The target is a DUF429 domain-containing protein from Pontibacter.

Target sequence: MDDTHMGIDFGAKLAGTTAVAMVRDGALRLWQSEKGKDADSWLLYLIAELQPKVIFLDAPLSLPKVYAREAFTTASDFFYRQADREVQAMSPMFIGGLTARAIKLRTQLAAQGIAVLETYPSQANRLLFPHLQGYKKSLAALPTYAGALQGLLSCPLPIPPANWHQVDAILAWNSSYRHLHHQAILYGDPKEGVVIV

Starting nanobody, numbered sequentially along the chain: QVQLQESGGGSVQAGGSLTLSCAASGYPFSFLNIGWFRQAPGKENEGVAAITGKDGITTYADSVKGRFTISRDNAKDTVYLRMNSLKPEDTAIYYCASGIDDEEDDDPEEYWGQGTQVTVSS

Co-folded model of the target and the binder:
């Protein structure tokens, strides 16, 4: 059952920073996009090959509720969702191109019966590894994180993450595992969009 | 590296006007989505106006619509906030902030200026 969900660190389209984690043959496997190539097309191809039922995506999947057509008479923040403030995330509006691509991806995959939910690896790191330092600060901390992940994960990780994008994909996968096992924490307002960790 | 520098703050009587500037450097300007924020003493920081880098699309808080205008000058790498019909409740430190929206660069950081004081006396 742990081979039906996927974690994605969703990067800029051409940066080569989109990373994927999913269990295959009883072990957590990692994939990453190539710099200069369209990560969205690559990701759709990979998803078609791996056939996940649930994806946890590290990207905004909604906008602040002030942009909803419903009458939210108390909504005034057009930069941040409640979820963004709770997990200290960047405004979806500052990265509007990435936000639009993520929402488009979710819409396309929903038509195929694949659920896409929002997660935030930085919050997962704060919850799981409050005692570790160096997260996304330098590669020198990466071996410490690789060891910590191997001790935490419910499955083997035979190839350690090569960079922080792969760490974030693993953390996204772990949040999907926690969700499916009723261990996840929800952040934000359900009417605006939630981040699940 | 994005660096943002605000200027143009000062004191003005109610009903007056000021124009704030936000000069950007350290990244190609067309990839920067820039917003103005303000924080009054003892209050939460609130968004005032925003302008996108790609298409120049503008957004305003309801409290400033019709009084404030955001614009960008791509030749000077500068965003302006023209503030007309100022009220005492517009008194705040005004900040510009930006994120990079570039298909070739994955930088998830928000960049903030130092702030400029606007004081509106009755």
């Amino acid at each position: 059952m742990d081979d039906t969900h996927m974690g994605i660190d969703f990067g800029a389209k051409l940066a080569g920073t989109t990373a994927v984690a999913m269990v295959r043959d009883g072990a957590l496997r990692l994939w990453q996009s190539e710099k200069g190539k369209d990560a969205d097309s690559w990701l759709l191809y990979l998803i078609a090959e791996l056939q996940p039922k649930v994806i946890f995506l590290d990207a905004p999947l909604s906008l602040p509720k002030v942009y909803a057509r419903e009458a939210f008479t108390t909504a005034s923040d057009f930069f941040y969702r409640q979820a963004d403030r709770e997990v200290q995330a960047m405004s979806p509006m500052f990265i509007g191109g990435l936000t639009a691509r993520a929402i488009k991806l979710r819409t396309q995959l929903a038509a195929q019966g694949i659920a896409v939910l929002e997660t935030y690896p930085s919050q997962a790191n704060r919850l799981l590894f409050p005692h570790l330092q160096g997260y996304k600060k330098s590669l020198a901390a990466l071996p410490t994180y690789a060891g910590a992940l191997q001790g935490l994960l419910s499955c083997p990780l035979p190839i350690p993450p090569a960079n922080w994008h792969q760490v974030d994909a693993i953390l996204a996968w772990n949040s999907s595992y926690r969700h499916l096992h009723h261990q996840a924490i929800l952040y934000g307002d359900p009417k605006e969009g939630v981040v699940i960790v | 590296q994005v660096q943002l520098q605000e200027s143009g703050g000062g004191s003005v009587q109610a009903g007056g006007s000021l124009t704030l500037s936000c000069a950007a450097s350290g990244y190609p300007f067309s990839f920067l989505n820039i917003g103005w924020f303000r924080q009054a003493p003892g209050k939460e920081n609130e968004g005032v106006a925003a302008i996108t880098g790609k298409d120049g699309i503008t957004t305003y808080a309801d409290s400033v619509k019709g009084r404030f205008t955001i614009s960008r000058d791509n030749a000077k790498d500068t965003v302006y906030l023209r503030m007309n019909s100022l009220k005492p409740e517009d008194t705040a430190i005004y900040y510009c902030a930006s994120g990079i929206d570039d298909e070739e660069d994955d930088d998830p950081e928000e960049y903030w200026g130092q702030g400029t004081q606007v004081t509106v006396s009755s």

All structures and binding changes described here are computed predictions, not measurements.

The first round makes the swap E104D in the binder's CDR3, and predicted binding is sharply reduced. E104 rests against the target's L14, whereas the aspartate variant yields no reliable model of the complex. The charge is the same, so the loss may come from removing a methylene that gives the side chain reach and nonpolar surface. The starting design remains the baseline.

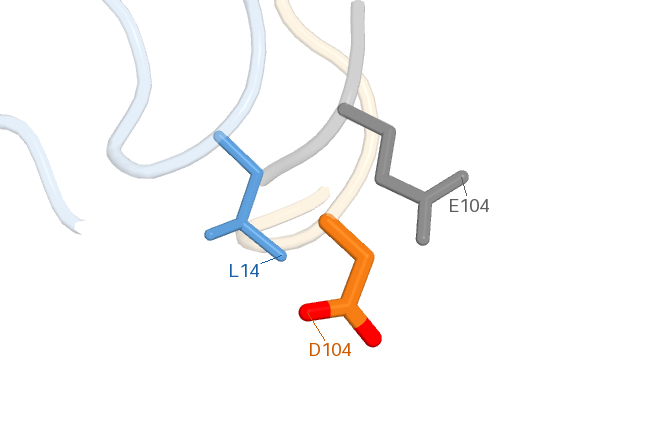
E104D beside the target's L14, with the old side chain in gray, the new one in orange and target residues in blue. Only one of the repeated predictions is pictured each time, with dashes for its possible hydrogen bonds; the text counts only contacts that most of the models share.

E109L, also in CDR3, sends computed binding far down. The glutamate only grazes the target's M90, and with leucine the binder cannot be placed with confidence. So faint a contact does not explain the loss, and the swap is dropped.

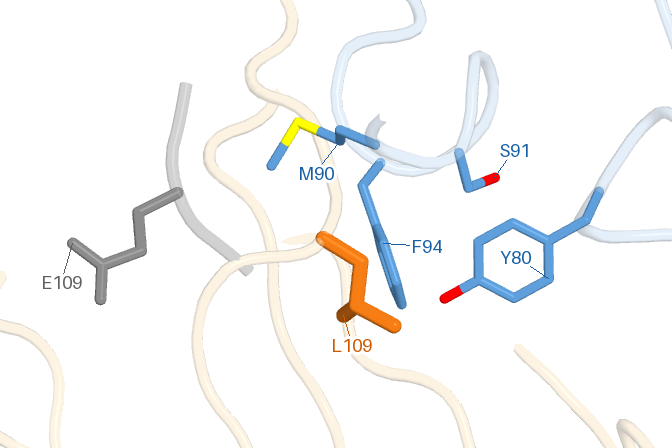
E109L, laid onto the baseline pose, with the target's Y80, M90, S91 and F94.

The CDR3 swap D106S is computed to be strongly unfavorable. D106 lies against the target's G11 and A12 and hydrogen-bonds to its T17, while the serine variant has no dependable pose. Serine can form hydrogen bonds too, but it is shorter and uncharged and may be unable to hold this target loop in the same way. D106 stays.

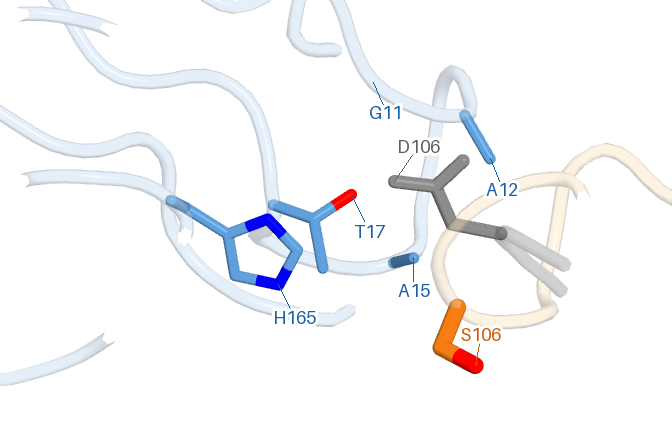
D106S with the target's G11, A12, A15, T17 and H165.

With P108Y in CDR3, predicted binding is improved. Proline only brushes the target's M90. Tyrosine reaches the target's I95 and L98 and forms a hydrogen bond to the backbone of its A12, suggesting room here for a long side chain with a polar tip. The gain comes even though the binder's E103 loses its salt bridge to the target's K13 and D106 no longer sits against A12. P108Y enters the baseline.

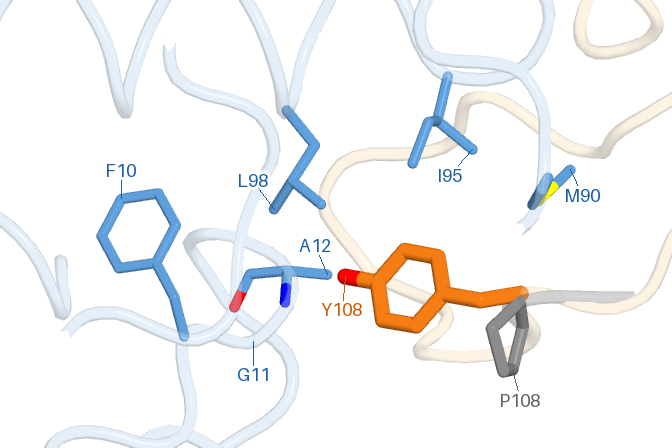
P108Y with the target's F10, G11, A12, M90, I95 and L98.

The next round pairs D101R with Y108F, both in CDR3, and computed binding falls steeply. In the baseline, the binder's D101 touches the target's I95 and hydrogen-bonds to the backbone of G96 and G97. Arginine reverses that charge and adds bulk, while phenylalanine removes the hydroxyl that probably links Y108 to the target's A12. No trustworthy complex emerges, and either swap could be responsible. Neither is kept.

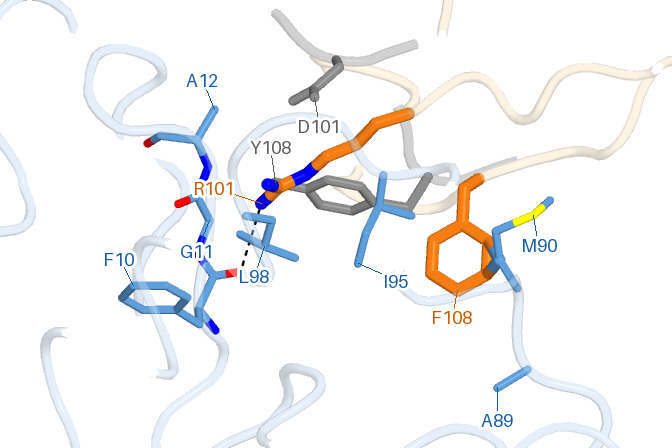
D101R and Y108F with the target's F10, G11, A12, A89, M90, I95 and L98.

A50L, in CDR2, is computed to be strongly favorable. Alanine contacts only the target's F79, but leucine spans both F79 and F94. A larger aliphatic side chain suits these aromatic rings and probably fills space that the methyl group leaves open. The baseline now carries L50 and Y108.

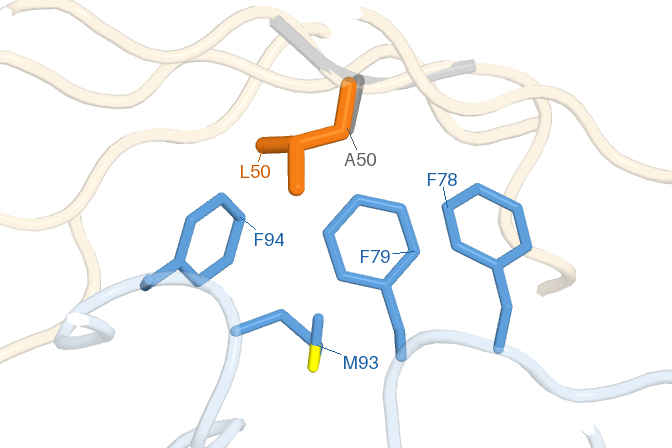
A50L with the target's F78, F79, M93 and F94.

For G35E in CDR1, predicted binding is greatly reduced. G35 sits at the edge of contact with the target's F79 and F94, and the glutamate variant gives no credible bound structure. A likely reason is that the new side chain crowds the two rings, with the added cost of burying a charge. Glycine is retained.

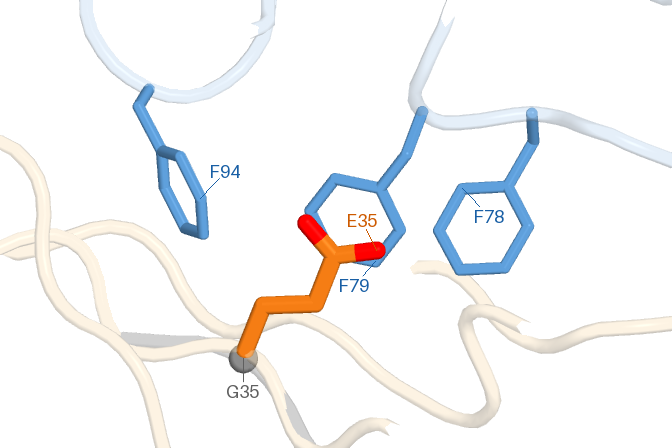
G35E, laid onto the baseline pose, with the target's F78, F79 and F94.

D105Y and Y108K go into CDR3 together, and computed binding goes up. Position 105 only skims the target's A12 and A15, as either aspartate or tyrosine. At 108, lysine gives up tyrosine's contacts with the target's A12, I95 and L98, forming instead a salt bridge with D9 and a hydrogen bond to the backbone of F10. The binder's D106 also loses a hydrogen bond to the A12 backbone. The new charge pair is a plausible source of the gain, but removing an acid at 105 may contribute, and this round cannot separate them. Both swaps join L50 in the baseline.

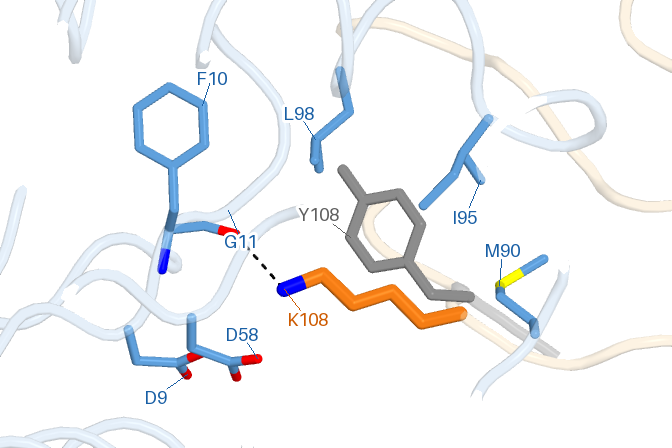
Y108K with the target's D9, F10, G11, D58, M90, I95 and L98.

Predicted binding is much reduced by D101H. Histidine merely leans on the target's G97, losing aspartate's contact with I95 and its hydrogen bonds to the G96 and G97 backbone. These residues lead into a helix, where exposed backbone NH groups typically welcome a small carboxylate. Other contacts shift as well: the binder's K108 gains a salt bridge to the target's D58, E103 trades its backbone bond with the target's K13 for one with A15, and T59 leaves the target's F78. The new contacts do not make up the difference, so D101 stays.

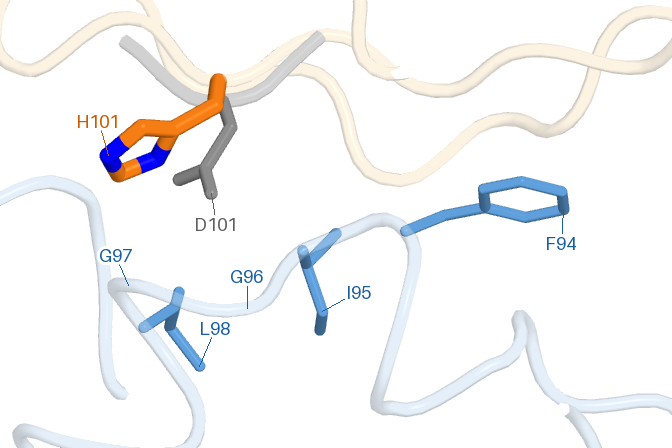
D101H with the target's F94, I95, G96, G97 and L98.

E103H in CDR3 leaves predicted binding essentially unchanged. Both residues lie against the target's K13 and make backbone-to-backbone hydrogen bonds with K13 and L14, and histidine adds some contact with L14. The position seems to work mainly through its main chain, which would explain why the charge is dispensable. The baseline keeps E103.

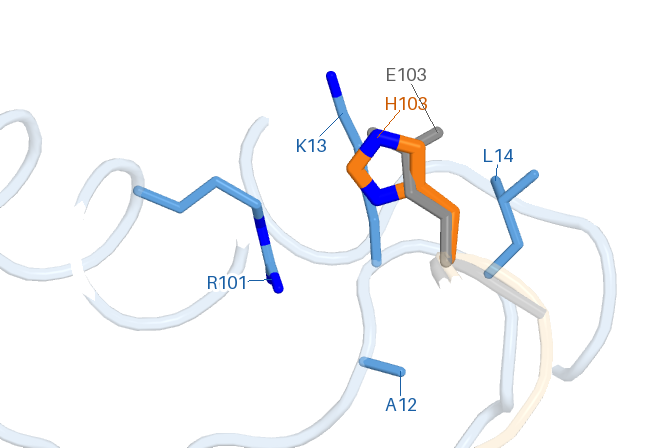
E103H with the target's A12, K13, L14 and R101.

When N33Y in CDR1 is combined with S98K in CDR3, computed binding drops a long way. N33 touches the target's F94 and hydrogen-bonds to its backbone, while S98 is only marginally in contact with it. The double variant has no reliable pose. Both replacements are larger and may crowd F94, and tyrosine also removes the asparagine amide, but their effects cannot be told apart. Both are discarded.

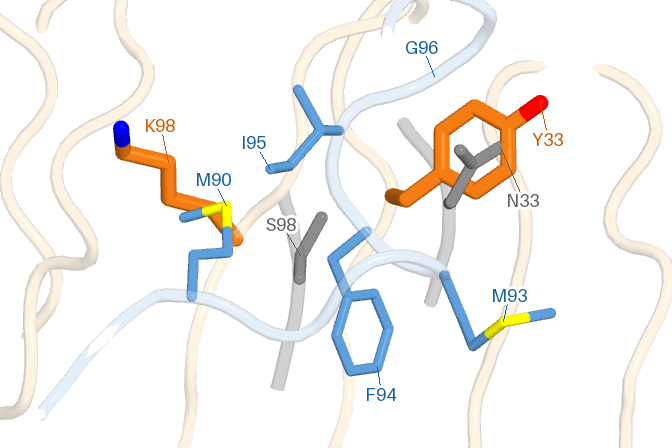
N33Y and S98K with the target's M90, M93, F94, I95 and G96.

The pair G35L and L50A is computed to be highly unfavorable. L35 contacts the target's F79, M93 and F94, while position 50, back to alanine, keeps F79 but loses F94. The binder's N33 no longer rests on F94 and its E110 comes away from the target's Y80, although framework residues E44 and N45 gain polar contacts with the target's R85. Moving the leucine to 35 thus appears to change how the binder sits. Since the pair also undoes a large earlier gain, the loss cannot be assigned to G35L alone. The baseline stands.

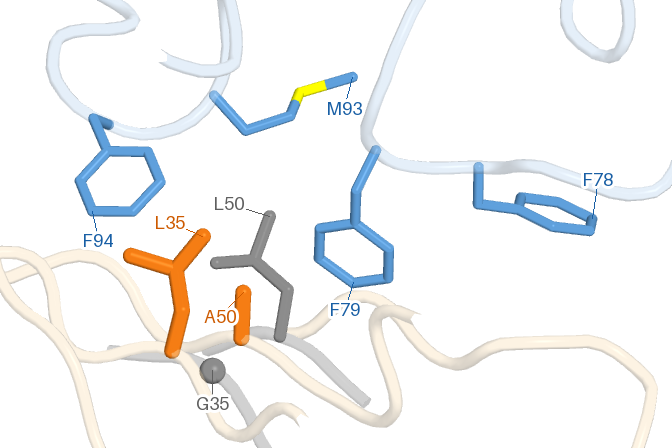
G35L and L50A with the target's F78, F79, M93 and F94.

D101W brings computed binding down heavily. Aspartate's contact with the target's I95 and its bonds to the G96 and G97 backbone give way to a complex that cannot be modelled with confidence. As with histidine, and with arginine in its paired swap, a larger residue lacking the carboxylate seems a poor match for this stretch of backbone. The swap is set aside.

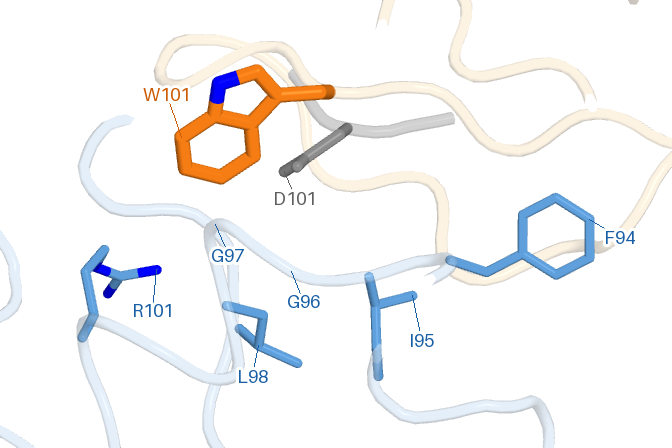
The binder's D101W with the target's F94, I95, G96, G97, L98 and R101.

After Y105T, predicted binding is about the same. Threonine, like tyrosine, makes only glancing contact with the target's A12 and A15. The aromatic ring therefore seems unnecessary, which fits K108 driving the earlier paired gain, though an effect of removing D105 remains possible. Y105 stays in the baseline.

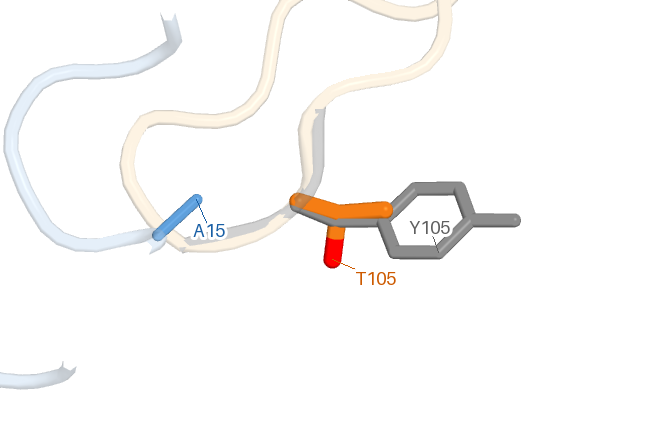
Y105T beside the target's A15.

G35T is computed to be very unfavorable. Threonine makes fuller contact with the target's F79 and F94 than glycine does, but the binder's N33 and L50 both stop resting against F94, and D106 moves off the target's A12. New contacts from the binder's D62 to the target's F78, and from K108 to the target's D58, do not compensate. Even a small side chain at 35 appears to displace better-placed neighbors, so it is not adopted.

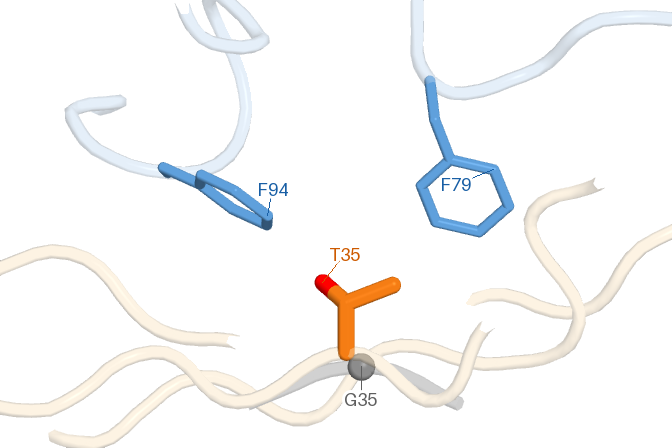
G35T with the target's F79 and F94.

With G35N, predicted binding is again markedly reduced. Asparagine meets the target's F79 and F94, but the binder's L50 loses F94, and N33 loses both its close contact and its hydrogen bond to that residue's backbone. The binder's W112, E103 and K108 pick up the target's F94, L14 and D58, respectively, without offsetting this. Charged, polar and nonpolar residues at 35 all appear in poorer designs, which points to lack of room more than to any one chemistry. G35 stays.

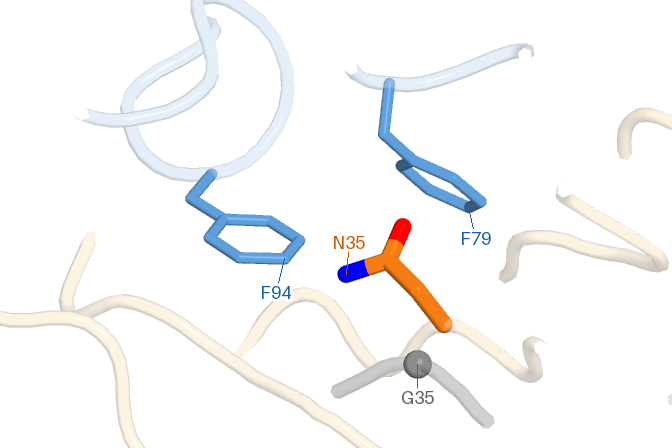
G35N with the target's F79 and F94.

The best design overall carries A50L, D105Y and P108K. Its predicted binding is greatly improved over the start, and its interface is modelled with confidence.

Final sequence: QVQLQESGGGSVQAGGSLTLSCAASGYPFSFLNIGWFRQAPGKENEGVALITGKDGITTYADSVKGRFTISRDNAKDTVYLRMNSLKPEDTAIYYCASGIDDEEYDDKEEYWGQGTQVTVSS

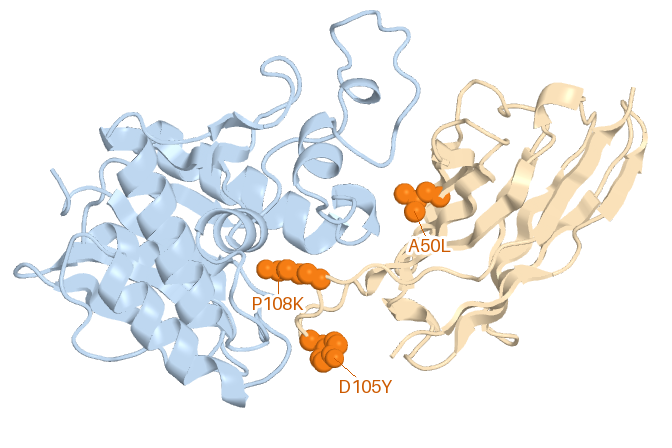
The whole final complex, with the target in pale blue, the binder in pale orange and the side chains that differ from the start as orange spheres.

The predictions favor a binder that fits closely around the target's F79 and F94. That means leucine at binder position 50, alongside F37 and A97, with N33 bonding to the F94 backbone and glycine at 35 leaving room. The binder's T59 and A61 cover the target's F78, and E110 lies along the target's Y80, M90 and F94 while hydrogen-bonding to Y80 and the S91 backbone.

In CDR3, the predictions favor aspartate at 101 for the target's G96 and G97 backbone, aspartate at 106 for its T17, and glutamate at 104 against its L14. Position 108 suits a long side chain with a polar end, with lysine reaching the target's D9 in the best design. Positions 103 and 105 tolerate the single swaps tried, while E109 is best kept despite its slight contact. The changes to avoid are adding a side chain at 35, putting bulky residues at 101, shortening 104 or 106, and enlarging 33 and 98 together. Extra contacts are a poor guide to predicted binding when they push established partners off the target's F94.